**Study Questions: A Minibinder for a 4-Vinyl Reductase Domain Protein**

The target is the 4-vinyl reductase 4VR domain-containing protein from Candidatus Helarchaeota archaeon.

Target sequence: MEIFTGELPFIELKREDMLKVKWSRSILPIIYGYIMPMIKEKWGTEKGIVKLKEFGHRVMEDLLLYWTPKGNTIKKILQDTYKTHFFIKLHKIKEFKKETPRKWLVYDDNCILCWEGVEETEIHYCIALGGAIEFLLNSLNQSGYKNIPKVVVNTIASKARGDKLCTHEIIEVI

Starting binder, the first template: MDYFRFFFDDDDDDIPIDFSKNADIEELAEILEELLEKLKKKLKKTKDPEKKKELRAEIAVVKAILELLAEDADDRRRR

The predicted pose of the binder on its target:
Amino acid sequence: MEIFTGELPFIELKREDMLKVKWSRSILPIIYGYIMPMIKEKWGTEKGIVKLKEFGHRVMEDLLLYWTPKGNTIKKILQDTYKTHFFIKLHKIKEFKKETPRKWLVYDDNCILCWEGVEETEIHYCIALGGAIEFLLNSLNQSGYKNIPKVVVNTIASKARGDKLCTHEIIEVI
Amino acid sequence: MDYFRFFFDDDDDDIPIDFSKNADIEELAEILEELLEKLKKKLKKTKDPEKKKELRAEIAVVKAILELLAEDADDRRRR
Repeated sequence: MEIFTGELPFIELKREDMLKVKWSRSILPIIYGYIMPMIKEKWGTEKGIVKLKEFGHRVMEDLLLYWTPKGNTIKKILQDTYKTHFFIKLHKIKEFKKETPRKWLVYDDNCILCWEGVEETEIHYCIALGGAIEFLLNSLNQSGYKNIPKVVVNTIASKARGDKLCTHEIIEVI
Repeated sequence: MDYFRFFFDDDDDDIPIDFSKNADIEELAEILEELLEKLKKKLKKTKDPEKKKELRAEIAVVKAILELLAEDADDRRRR
């Protein structure tokens, strides 16, 4: 019988890298093995997206009880958030200043939830991270941050579905 | 079985979590509730602010999973 032994090869890594390994080998099997099949089976694609976003909202709501991100722009806030709680350096944020409503694209090449490309034809697994971002930014807007509008966040690409990068689209609500 | 273990920093051993790949939703919920209580106890003992942040993130995720599992249990009782 060939099964995963669960022992990790520990190399001397930065603390952030060690935390990512810990999360991806501890939480990911629970999420992919139990939660994602349950959501897909029980609610289907459209409602499943809503449930995954709500999951991300709940996680971020708890984190905000004990932490506030550094920075006062979407870019700086998300860079701090990714480093602090997602345990990776955010790859890139692109802002579309000429568009109405305002729009940002968040590119993540090392997503904690999508650390290996797995084809999933219907649902991006990292929608939960998109939900966390949505709740965070809306909470900061409600708290009076002048540079953070009310937003909707949509996950439009993920490594779990075979895309090159995980991509979250942030759109201002007018 | 070891692929479901939480790896802690150099101050403590792993919290062992043993999941059968055939465990049902109620068994998963019981395991996660035990994990949640162990994480909360460790948070109370932890003084390092950075380690506290890590534990709070773990607790937040486990709580959110338990809430989702509770929604599934409610739906099944209505059937």

Every structure here, and every verdict on binding, comes from a structure prediction model's own scoring; nothing has been measured in a lab.

Problem: Phe6 lies in the binder's first strand. Hypothetically, would the mutation Phe6Tyr make this binder worse at binding the target, or better?

Solution: Neither, by prediction; the template stays as it is. Phe6 rests against the target's Ser26 and Ile27. Tyr6 keeps both contacts and adds one to the target's Lys22. The likely reason for the tie is that tyrosine keeps the aromatic ring, so little changes.

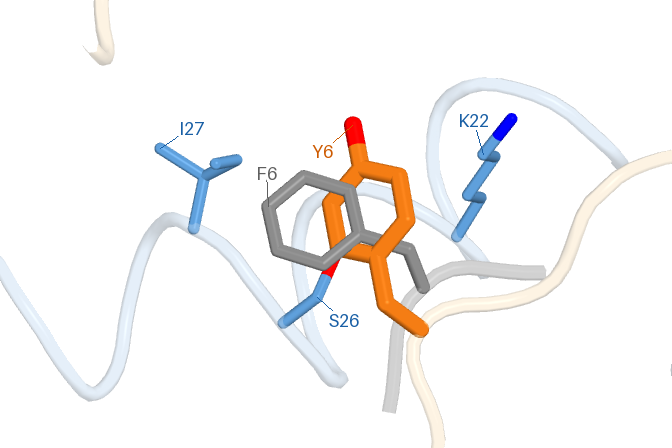
Close-up of Phe6Tyr, with the old side chain in gray, the new one in orange, and the target's Lys22, Ser26 and Ile27 in blue. In every panel, a dashed line is a polar contact in that particular model; the text counts only contacts that most of the models share.

Problem: Lys53 is on the binder's second helix. Describe how the Lys53Thr candidate binds the target compared with the template.

Solution: It is predicted to bind more tightly, so Thr53 joins the template. Lys53 makes only slight contact with the target's Thr84, whereas Thr53 sits firmly against it. A plausible reason is that a short, uncharged side chain suits a neighbor that is also small and uncharged.

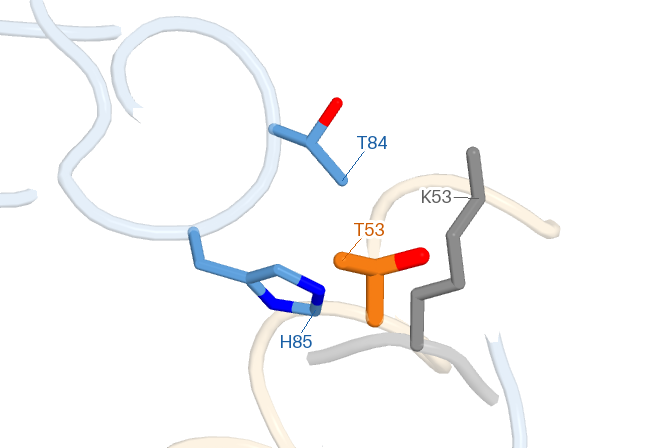
Close-up of Lys53Thr beside the target's Thr84 and His85.

Problem: Phe4 is in the first strand. Could you give your best estimate of whether Phe4Trp strengthens, weakens or preserves binding?

Solution: Preserves it, by this computed estimate, and Phe4 is kept. Phe4 lies against the target's Pro29; Trp4 loses that contact and only grazes Arg25. The whole pose shifts, and Thr53 lets go of the target's Thr84. The contacts alone do not explain why the prediction holds level despite these losses.

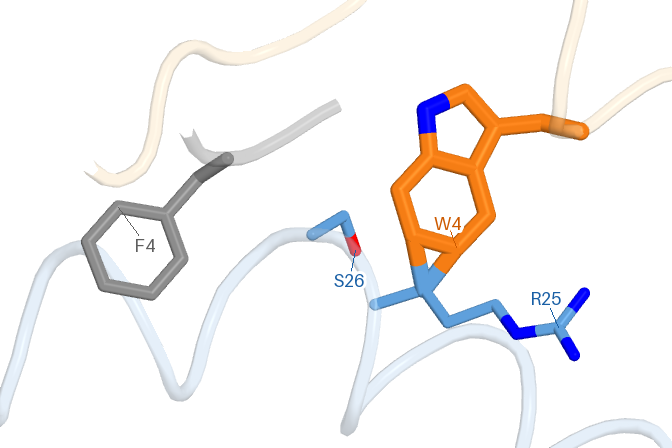
Close-up of Phe4Trp near the target's Arg25 and Ser26, with the old binder laid onto the new pose.

Problem: The same strand position can take a smaller side chain. Can the Phe4Leu candidate out-bind the template?

Solution: No, it ties in the prediction, and Phe4 remains. Leu4 gives up the contact with the target's Pro29 and has only a light touch on Ile30. Leucine is still greasy, which may be why the smaller side chain costs nothing noticeable.

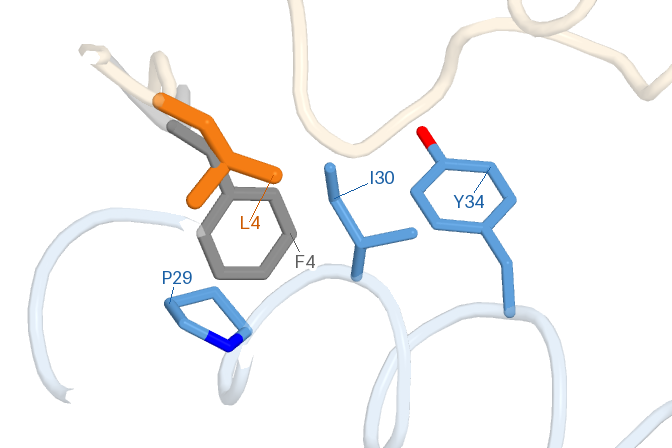
Close-up of Phe4Leu with the target's Pro29, Ile30 and Tyr34.

Problem: Asp72 sits toward the end of the second helix. Hypothetically, would Asp72Ala make the binder worse or better?

Solution: Better, according to the model, and Ala72 enters the template. Asp72 forms a salt bridge with the target's Lys42 and also touches Met38. Ala72 gives up the salt bridge, but it still meets Met38, gains contact with Trp43, and its backbone hydrogen-bonds to Lys42. The binder's Glu71 also reaches Trp43. Perhaps a small nonpolar side chain is simply more at home than a charged one beside methionine and tryptophan.

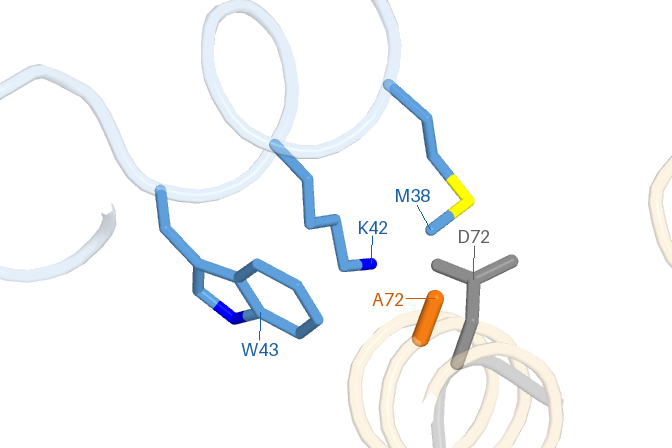
Close-up of Asp72Ala with the target's Met38, Lys42 and Trp43.

Problem: Leu35 is on the first helix. Describe how the Leu35Ile candidate binds compared with the template.

Solution: It is expected to bind just as the template does, so Leu35 stays for now. Neither side chain has a steady contact with the target. Since leucine and isoleucine are equally greasy and alike in size, a swap away from the interface plausibly matters little.

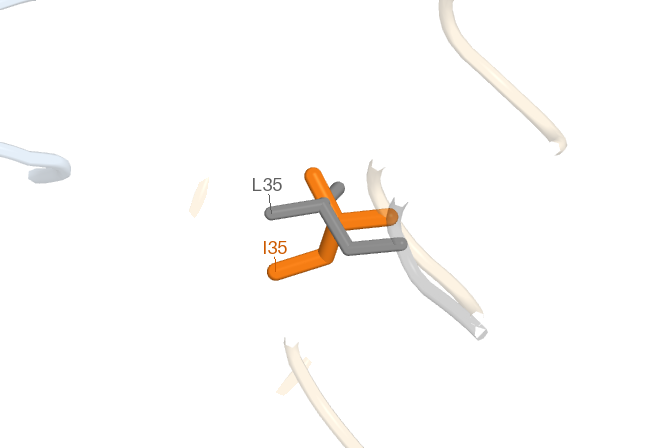
Close-up of Leu35Ile, where no target residue is close enough to be drawn.

Problem: Three mutations arrive together: Lys21Val in a loop, and Arg56Ser and Ala60Val on the second helix. Does the set strengthen, weaken or preserve binding, by your best estimate?

Solution: It weakens binding, and by a large margin in the prediction; all three are dropped. Up close the new residues look well placed: Val21 meets the target's Tyr34, Ser56 still touches Tyr66, and Val60 still touches Val59, Asp62 and Leu63. But the pose shifts. Phe4 leaves the target's Pro29, Phe6 leaves Ser26, and Glu50 loses its salt bridge with Arg15. Losing that charge pair may contribute, but the trial cannot say which mutation is responsible.

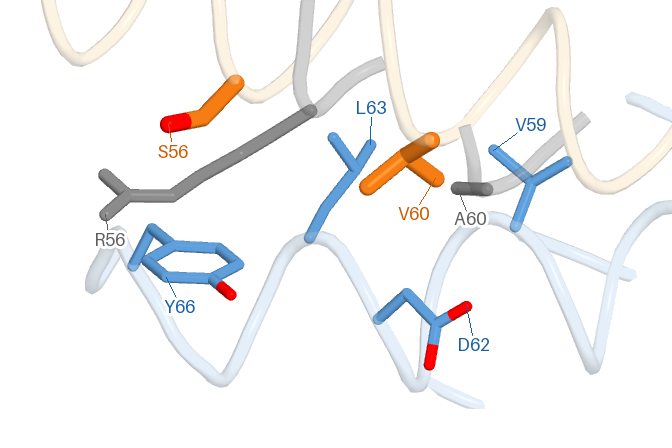
Close-up of Ala60Val and Arg56Ser with the target's Val59, Asp62, Leu63 and Tyr66.

Problem: Leu32 is on the first helix. Can the Leu32Ile candidate out-bind the template?

Solution: No, the two are predicted to be level, and Leu32 is retained. Both side chains touch the target's Ile30 only lightly. Exchanging one greasy side chain for another of the same size probably has little to act on here.

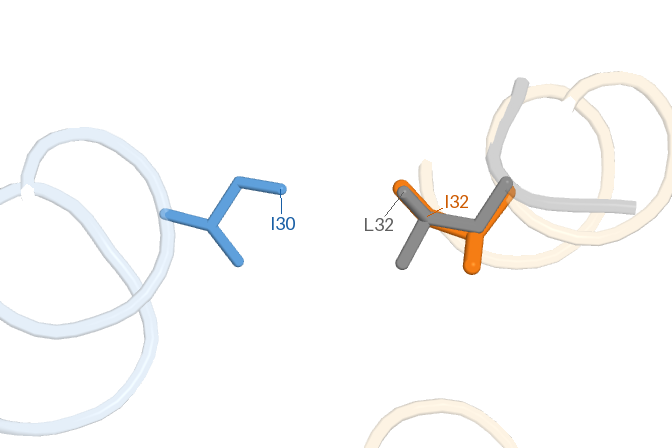
Close-up of Leu32Ile beside the target's Ile30.

Problem: Lys51 is on the second helix. Hypothetically, would Lys51Trp make the binder worse or better?

Solution: Neither, in the model's view, and Lys51 stays. Lys51 hardly meets the target's Arg15, while Trp51 presses against Arg15, Met18 and Phe87. The pose shifts, however, and Phe4 and Phe6 lose contacts with the target's Pro29, Ser26 and Ile30. It may be that the large aromatic ring gains at one end what the strand gives up at the other.

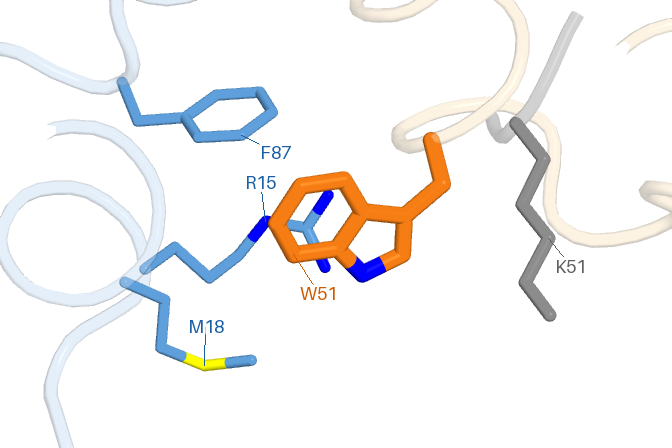
Close-up of Lys51Trp with the target's Arg15, Met18 and Phe87.

Problem: Phe7 is in the loop after the first strand. Describe how the Phe7Met candidate binds compared with the template.

Solution: It is predicted to bind equally well, so Phe7 is kept. Phe7 leans on the target's Arg25; in a shifted pose, Met7 turns to Val21 and Lys22 instead. Methionine is also large and nonpolar, which may let it find a substitute surface.

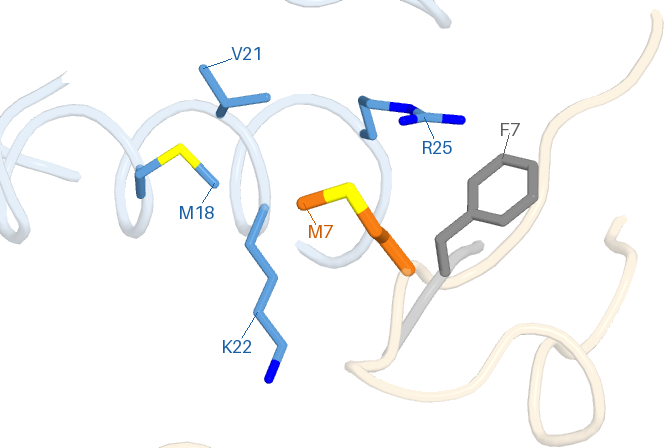
Close-up of Phe7Met with the target's Met18, Val21, Lys22 and Arg25.

Problem: Ile65 is on the second helix. Does Ile65Met strengthen, weaken or preserve binding, by your best estimate?

Solution: It preserves binding, by this modelled estimate, and Ile65 remains. Ile65 nestles against the target's Ile35 and Phe55. Met65 keeps Phe55 but trades Ile35 for Ile30 and Ile31. One greasy contact replaces another, which fits an even result.

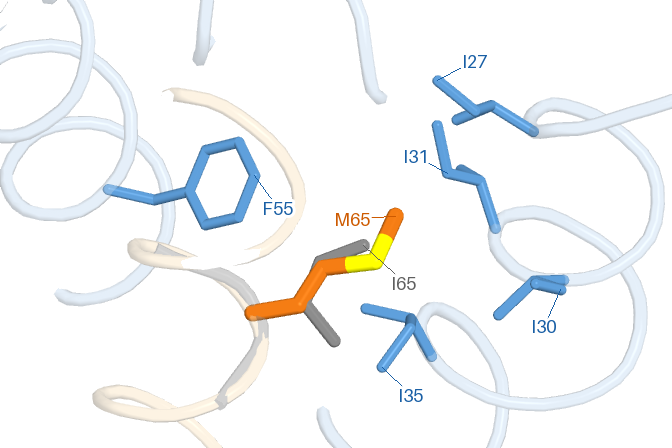
Close-up of Ile65Met with the target's Ile27, Ile30, Ile31, Ile35 and Phe55.

Problem: Ala64 is the neighboring residue on that helix. Can the Ala64Leu candidate out-bind the template?

Solution: No, it falls far short in the prediction, and Ala64 stays. Ala64 lies against the target's Phe55. With Leu64 the model no longer settles on a binding arrangement it trusts, so there are no new contacts to compare. One inference is that the bulkier side chain has too little room.

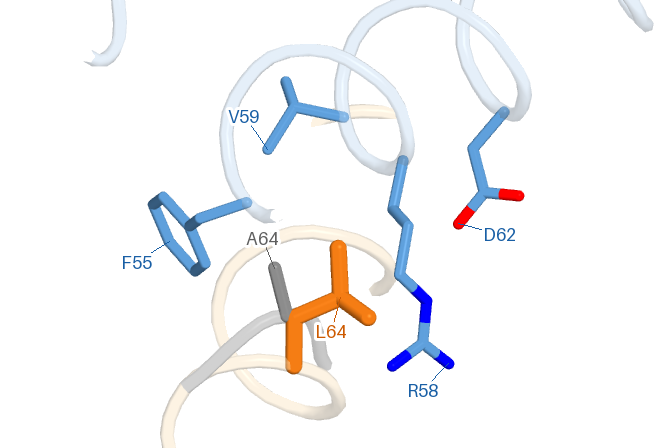
Close-up of Ala64Leu with the target's Phe55, Arg58, Val59 and Asp62.

Problem: Glu67 is also on the second helix. Hypothetically, would Glu67Asp make the binder worse or better?

Solution: Neither, as computed, and Glu67 is kept. Both residues touch the target's Arg58 and form a salt bridge with it. Aspartate carries the same negative charge, which is probably what counts opposite arginine.

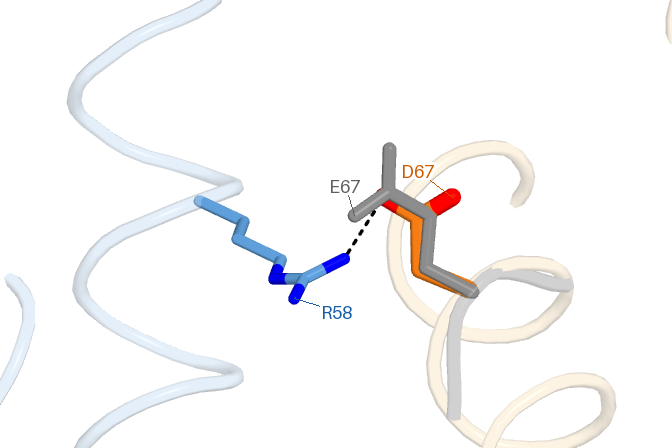
Close-up of Glu67Asp beside the target's Arg58.

Problem: Three more mutations come as a set: Ile25Asn and Leu35Ile on the first helix, and Ala57Leu on the second. Describe how this candidate binds compared with the template.

Solution: It is predicted to bind more tightly, and all three join the template. Ile25 touches the target's Met38; Asn25 instead hydrogen-bonds to Tyr34, through both its backbone and its side chain. Ala57 only brushes Trp23 and Leu63, while Leu57 fills in against both and reaches Phe87. Residue 35 still has no steady contact, and Leu35Ile alone made no difference earlier. The gain therefore more likely comes from Asn25, Leu57 or both, but nothing here separates them.

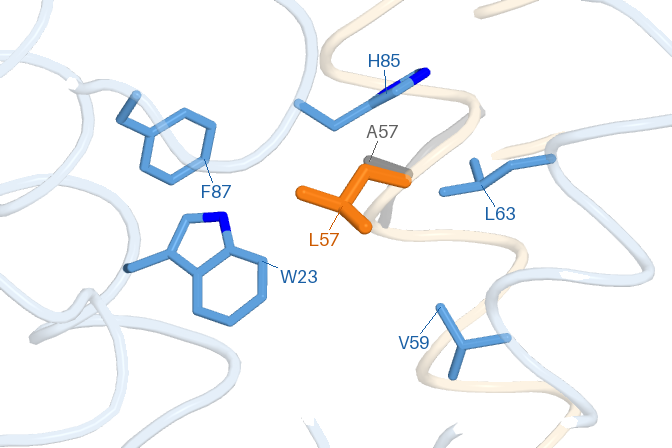
Close-up of Ala57Leu with the target's Trp23, Val59, Leu63, His85 and Phe87.

Problem: Lys52 is on the second helix. Does Lys52Arg strengthen, weaken or preserve binding, by your best estimate?

Solution: It preserves binding, by this predicted estimate, and Lys52 stays. Neither side chain has a steady contact with the target, and the positive charge is unchanged, so there is little reason to expect a difference.

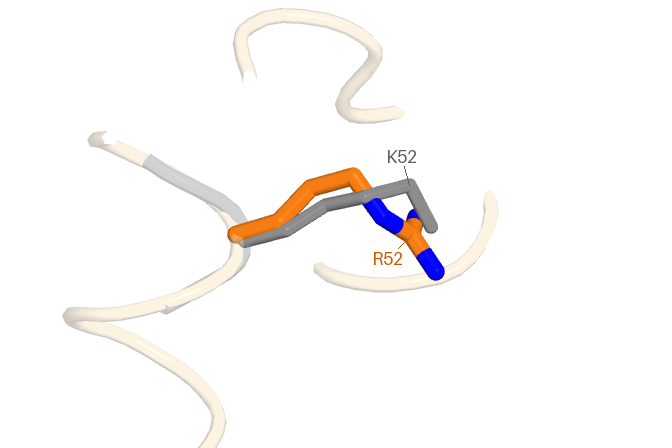
Close-up of Lys52Arg, where no target residue is close enough to be drawn.

Problem: One candidate combines Phe7Thr and Asp24Asn, both in loops, with Asn25Asp at the start of the first helix. Can it out-bind the template?

Solution: No, it ties in the prediction, and none of the three is adopted. Phe7 touches the target's Lys22 and Arg25 and shares a backbone hydrogen bond with Arg25; Thr7 keeps only faint contact with Arg25 and Ser26. Asn24 gains a backbone hydrogen bond to Tyr34, and Asp25 keeps both of the hydrogen bonds Asn25 makes there. The added bond may offset what Thr7 loses, though the mutations cannot be judged separately.

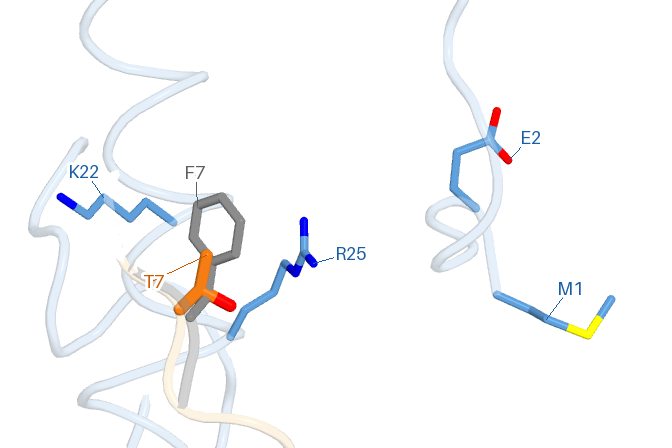
Close-up of Phe7Thr with the target's Met1, Glu2, Lys22 and Arg25.

The best design is therefore the template carrying Lys53Thr, Asp72Ala, Ile25Asn, Leu35Ile and Ala57Leu, and it is predicted to bind far better than the starting binder.

Final sequence: MDYFRFFFDDDDDDIPIDFSKNADNEELAEILEEILEKLKKKLKKTKDPEKKTELRLEIAVVKAILELLAEAADDRRRR

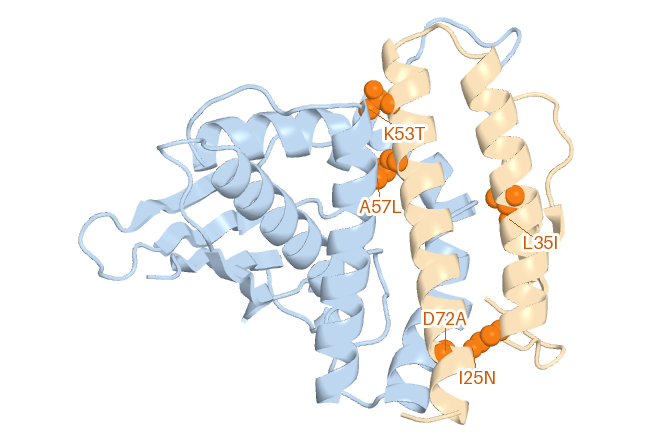
The whole final complex, with the target in pale blue, the binder in pale orange, and the side chains that differ from the start shown as orange spheres.

What does this target want from a binder? The predictions favor a second helix that carries most of the interface. Its greasy side chains belong at 65, 68 and 69, facing the target's Ile35, Met38, Ile39, Trp43 and Phe55; position 65 accepts isoleucine or methionine. Position 64 should stay small, since leucine there is predicted to be very damaging. Position 72 favors alanine over aspartate, even at the cost of a salt bridge, and position 53 favors threonine over lysine.

Charge still helps frame the site. Glu58 pairs with the target's Lys22, Lys63 with Asp62, and an acid at 67, either glutamate or aspartate, with Arg58. Of these, only position 67 was varied. Leucine at 57 and asparagine at 25 look promising, but they were tested only as part of a set, and aspartate at 25 makes the same hydrogen bonds to Tyr34.

The first strand and its loop are more forgiving: positions 4, 6 and 7 each tolerate changes without a predicted gain. Avoid extra bulk at 64, and be wary of combining Lys21Val, Arg56Ser and Ala60Val, a set predicted to be much worse for reasons that remain unassigned.